# Recognizing a tyrosine-rich, basic surface on an EVE domain

The site on this EVE domain-containing protein posed a mixed chemical problem. It presented a run of tyrosines, whose rings offer nonpolar surface but whose hydroxyls need water or another hydrogen-bond partner, flanked by loops bearing lysine, arginine and asparagine. A binder had to fit the rings while compensating the polar groups it stripped of solvent.

Target sequence: MPSYWIVTVNEANFRHIIEHGVYGCGGRMCNRMINKVRPGDVLIVYVNKNGCSKYCGVFAAALEAVSDWFNTEKPQFPDEVAGGVLKYVKLIRVRIMAMGSVKPKDIANELEIFRGRKKPWVTLYYYAMKPIPQKDAQTIINKLKSQG

Starting minibinder, 93 residues: SKAKKFKKLLEKSDAFEDYSKDDKEIIVKKFKEFLKSGGDLKDLKDKKKFVRKVIKALAIANGKDPSDISEDEVEEAVEELLEALEPLLKAVA

Every structure and binding outcome here was computed, and none was measured.

In the starting model, binder helix 3 and the following loop lay against target Tyr125, Tyr126 and Tyr127. Glutamates along binder helix 4 reached from target Lys49 to Lys118. Each mutation was made in the running best, initially this design.

## 1. D68N

Binder Asp68, in the loop before helix 4, only grazed target Asn10, Asn48 and Asn50. With an amide replacing its carboxylate, the variant was predicted to associate less readily than the running best.

Asn68 rested against target Asn50. Elsewhere, binder Asp18 gained a salt bridge to target Lys130, but binder Asn62 lost its backbone hydrogen bond with target Ala128, and binder Ser70 left target Lys49 and Asn50. The carboxylate may have helped position the loop, and it was retained.

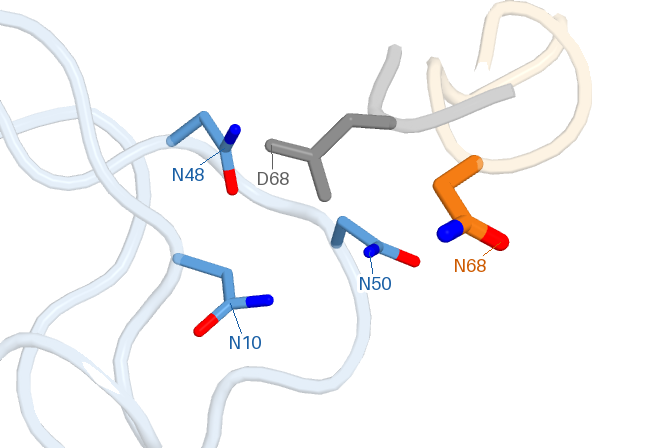
D68N near target Asn10, Asn48 and Asn50, with the old side chain gray, the new one orange and target residues blue. Only one of the repeated predictions is pictured each time, with dashes for its possible hydrogen bonds; the text counts only contacts that most of the models share.

## 2. V74T

Binder Val74, in helix 4, made no lasting contact with the target. In summary, the prediction for V74T was a neutral change.

Thr74 also stayed clear of the target. Threonine has nearly the shape of valine, and its hydroxyl was apparently tolerated here. The mutation was not carried forward.

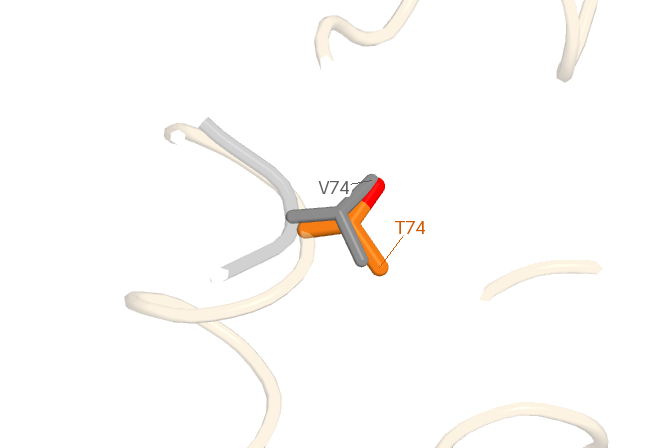
V74T, with no target residue close enough to be drawn.

## 3. A59L

Binder Ala59, in helix 3, sat against target Tyr126. Modelled with the target, the A59L variant was seemingly a far weaker binder.

No reliable bound arrangement emerged. The likeliest explanation was steric: a space that suited a methyl group could not take leucine without displacing the helix or the ring. Alanine stayed.

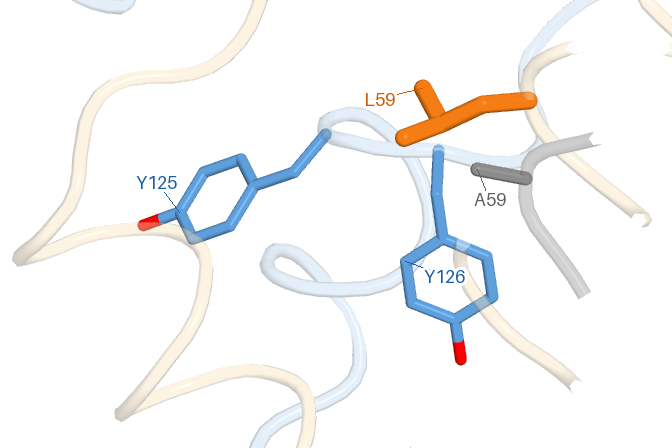
A59L beside target Tyr125 and Tyr126.

## 4. E83K

Binder Glu83, in helix 4, lay along target Lys118 and formed a salt bridge with it. In the prediction, the charge-reversed E83K mutant looked like a step backward.

Lys83 found no steady partner, and binder Ser70 lost contact with target Asn50. Exchanging an ion pair for like charges probably accounted for the decline, and glutamate was kept.

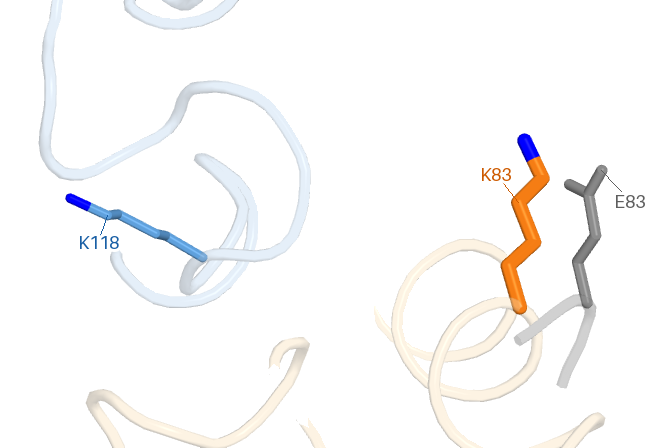
E83K beside target Lys118.

## 5. I26A

Binder Ile26 belonged to helix 2 and had no persistent target contact. Carrying I26A, the binder was improved in predicted binding and became the running best.

Ala26 did not engage the target either, and binder Glu83 lost its packing against target Lys118 while keeping the salt bridge. The contacts did not explain the gain, although a smaller side chain might have let the binder's helices settle differently.

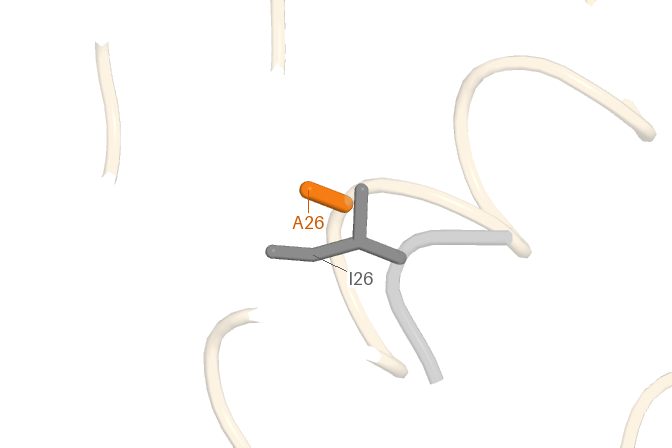
I26A, with no target residue near enough to appear.

## 6. E80R

Binder Glu80, in helix 4, touched target Lys118, Lys119 and Val122 and hydrogen-bonded to the Lys119 backbone. The E80R variant was predicted to associate far less readily than the running best.

It could not be placed on the target with confidence. Arginine presumably brought bulk and positive charge to an already basic loop, and it could not replace a carboxylate as a hydrogen-bond acceptor. The mutation was dropped.

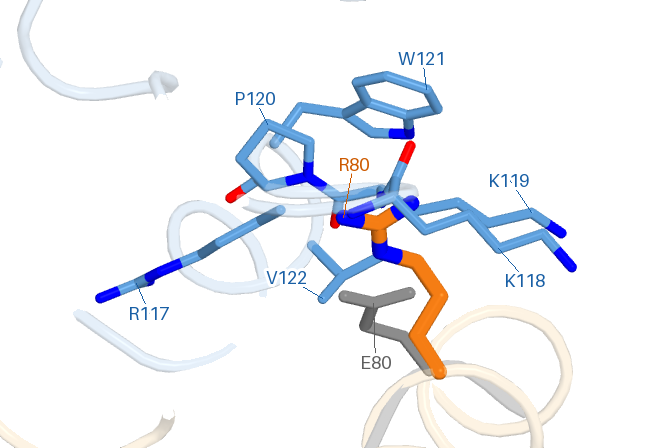
E80R laid onto the earlier design's pose, near target Arg117, Lys118, Lys119 and Val122.

## 7. I69L

Binder Ile69, a loop residue, leaned on target Tyr125 and Tyr126. The computed verdict on I69L was a setback.

Leu69 kept the contact with Tyr125 but lost Tyr126. Because the side chains are isomers, the difference probably arose from shape, with branching at the beta carbon better suited to this loop. Isoleucine remained.

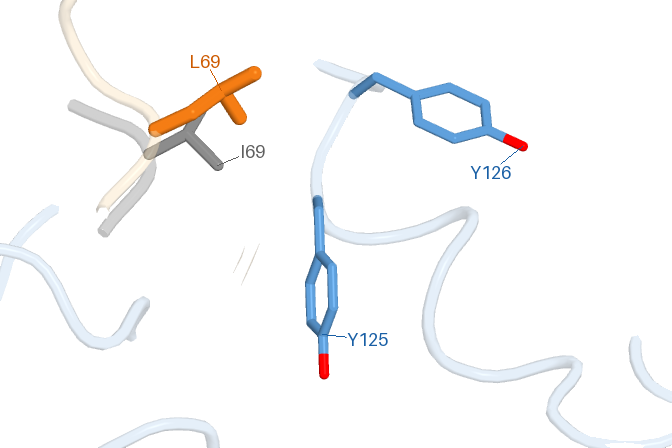
I69L beside target Tyr125 and Tyr126.

## 8. A59V

This mutation placed valine where binder Ala59 met target Tyr126. The modelled variant appeared to be a weaker binder than the running best.

Val59 still touched the ring, and binder Tyr19 now packed there too. However, the hydrogen bonds from binder Asp23 to target Tyr127 and from binder Asn62 to target Ala128 disappeared. Together with A59L, this suggested a tight space in which the penalty grew with side-chain size. Alanine was again retained.

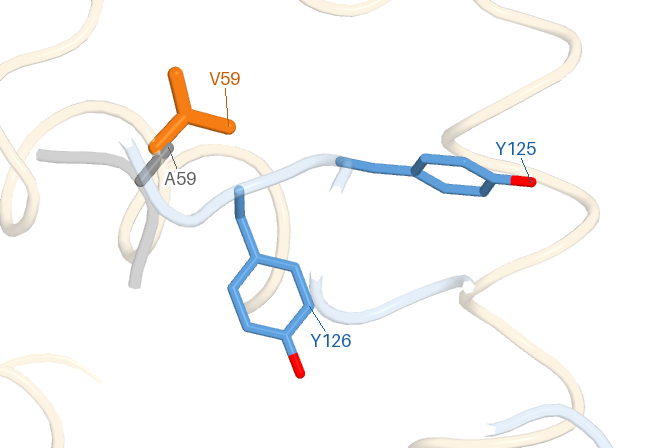
A59V beside target Tyr125 and Tyr126.

## 9. K64I

Binder Lys64, in the loop after helix 3, lay across target Tyr125, Tyr126 and Tyr127. It hydrogen-bonded to target Thr8 and to the backbone of Leu124 and Tyr125. The K64I mutant looked like an improvement in the prediction, and the mutation joined I26A in the running best.

Ile64 nestled against target Thr8, Tyr126, Tyr127 and Ala128. Binder Asp68 gained hydrogen bonds to target Asn10 and Asn50 and, through its backbone, Asn48, although binder Ile69 lost target Tyr126. Burying a lysine's charge is costly, so isoleucine may have covered this patch more cheaply while letting the loop settle against the asparagines.

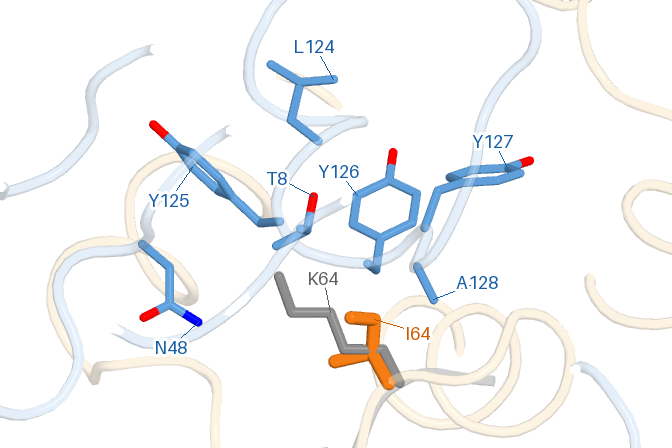
K64I among target Thr8, Asn48 and Leu124 through Ala128.

## 10. E79R

Binder Glu79, in helix 4, merely brushed target Lys119. With E79R, the binder was severely impaired in predicted binding relative to the running best.

The model yielded no convincing complex. So slight a contact could hardly explain this, but charges act at a distance, and the reversal may have weakened the attraction between the acidic helix and the target's basic loop. Glutamate stayed.

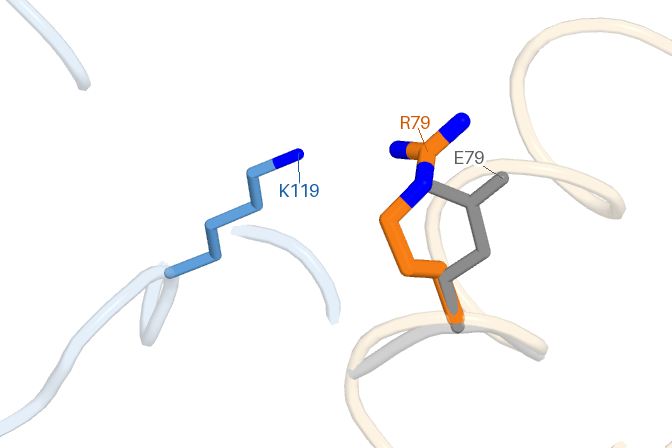
E79R laid onto the earlier design's pose, beside target Lys119.

## 11. E76V

Binder Glu76, in helix 4, contacted target Lys119, Val122 and Tyr125, with hydrogen bonds to Trp121 and Tyr125. The E76V variant was expected from the model to associate far less readily than the running best.

Its binding mode was left uncertain, and it was set aside. Valine lacks glutamate's reach, charge and hydrogen-bonding groups and is less favorable in a helix, any of which could have contributed.

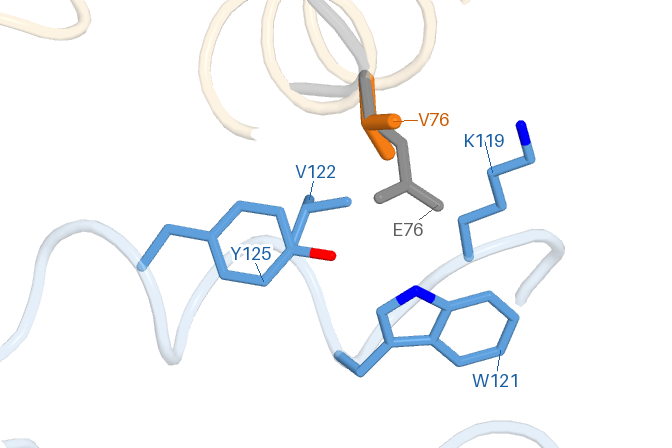
E76V laid onto the earlier design's pose, near target Lys119, Trp121, Val122 and Tyr125.

## 12. E73N

Binder Glu73, early in helix 4, rested against target Asn48, Lys49 and Tyr125 and hydrogen-bonded to the Lys49 backbone. For E73N, the predicted result was a large setback.

No dependable complex was obtained. Asparagine both shortened the side chain and removed its charge, so this variant alone could not distinguish the two effects. The running best was unchanged.

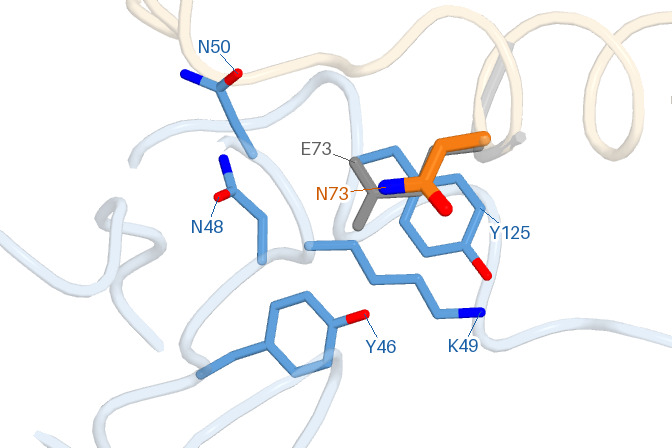
E73N laid onto the earlier design's pose, near target Tyr46, Asn48, Lys49, Asn50 and Tyr125.

## 13. E17L

Binder Glu17, in the loop before helix 2, had no stable target partner. Modelled in the complex, the E17L variant seemed a much weaker binder.

Leu17 had no partner either, but contacts shifted elsewhere. Binder Ser20 gained a backbone hydrogen bond to target Tyr127, and binder Ile55 and Ala59 made new interactions with target Tyr126. Meanwhile, binder Asn62 and Ile64 lost their interactions with target Ala128, and binder Asp68 its hydrogen bond to target Asn50. Altered loop shape or lost negative charge might have been responsible, though the contacts left the size of the effect unexplained. The mutation was discarded.

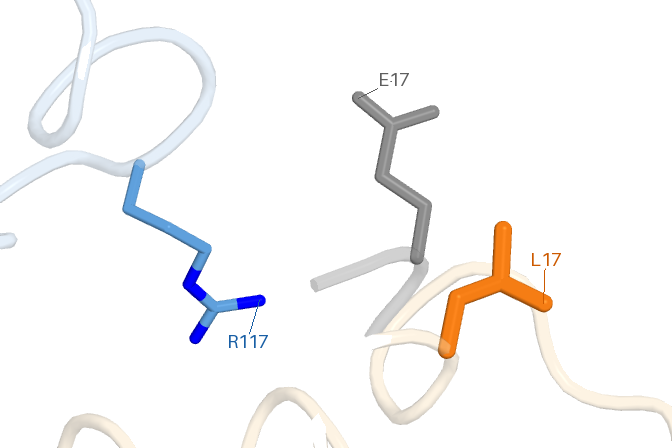
E17L near target Arg117.

## 14. E80L

Leucine replaced binder Glu80, which touched target Lys118, Lys119 and Val122 and bonded to the Lys119 backbone. As computed, the mutant looked like a step backward.

Leu80 retained only Val122. Hydrogen bonds from binder Ala15 to target Arg117 and from binder Asp68 to target Asn10 and Asn48 were also lost. Leucine's smaller penalty relative to arginine was consistent with a position that preferred negative charge and tolerated positive charge least. Glutamate was kept.

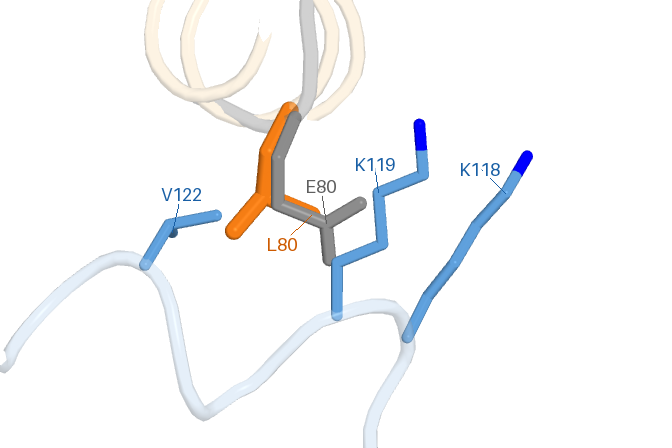
E80L beside target Lys118, Lys119 and Val122.

## 15. E73W

Tryptophan took the place of binder Glu73 against target Asn48, Lys49 and Tyr125. Carrying E73W, the binder was greatly impaired in predicted binding.

No well-defined bound structure resulted, and the variant went no further. The indole removed the charge beside target Lys49 and may also have been too bulky for the space.

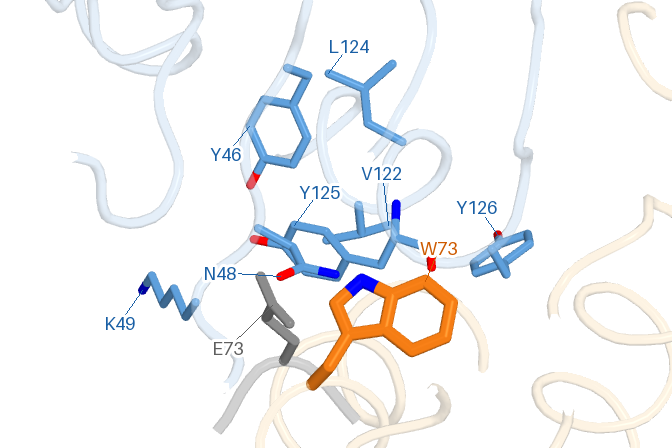
E73W among target residues including Tyr46, Asn48, Lys49 and Tyr125.

## 16. E73D

This mutation shortened binder Glu73, the neighbor of target Asn48, Lys49 and Tyr125, by one methylene. The variant was predicted to associate about as readily as the running best.

Asp73 touched target Lys49 and Tyr125, forming a salt bridge with the lysine in place of the backbone hydrogen bond. Binder Ala15 and Asp68 lost hydrogen bonds to target Arg117 and Asn10, respectively. Since similarly sized asparagine had fared far worse, charge appeared to matter more than length. With no gain, Glu73 remained.

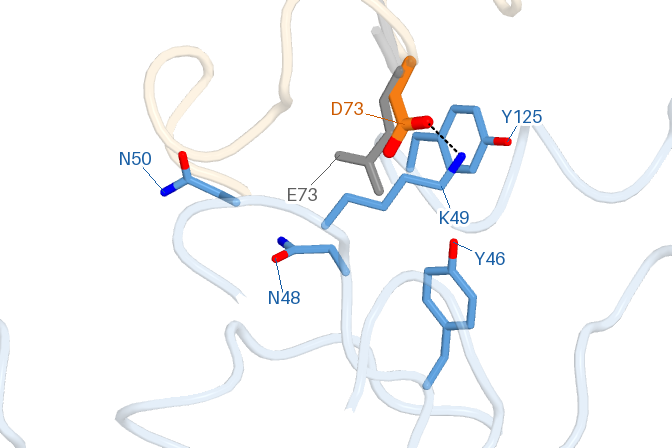
E73D near target Tyr46, Asn48, Lys49, Asn50 and Tyr125.

## The final design and the target's preferences

The best design overall was I26A+K64I. It was predicted to bind far better than the start, with a confidently modelled interface.

Final sequence: SKAKKFKKLLEKSDAFEDYSKDDKEAIVKKFKEFLKSGGDLKDLKDKKKFVRKVIKALAIANGIDPSDISEDEVEEAVEELLEALEPLLKAVA

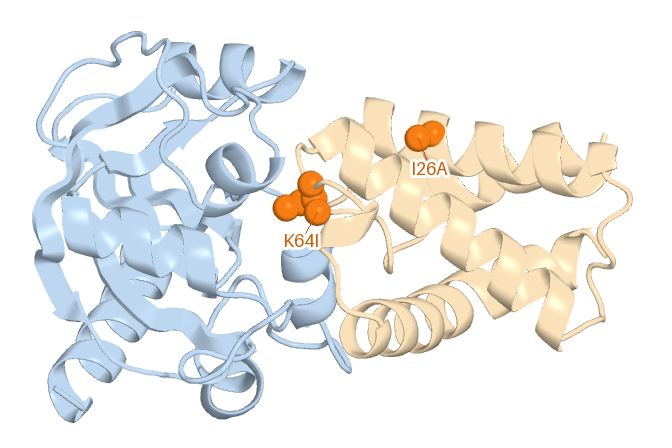
The final complex, with the target pale blue, the binder pale orange and the I26A+K64I side chains as orange spheres.

Over the target's tyrosines, the predictions favored closely fitted nonpolar side chains: alanine at binder position 59 and isoleucine at 64 and 69. Hydrogen bonds surrounded this patch, from binder Tyr19, Asp23 and Asn62 to target Tyr126, Tyr127 and Ala128, respectively, and from binder Asp68 to the target's asparagines. Away from the interface, alanine was preferred to isoleucine at binder position 26, for reasons that remained unclear.

Facing the target's basic loops, the predictions favored an acidic helix 4, with glutamate or aspartate at 73 and glutamate at 76, 79, 80 and 83. They disfavored added bulk at 59, leucine at 69, positive charge at 79, 80 or 83, and the neutral replacements tried at 17, 68, 73, 76 and 80. Even acidic residues with little or no direct contact appeared worth preserving against this target.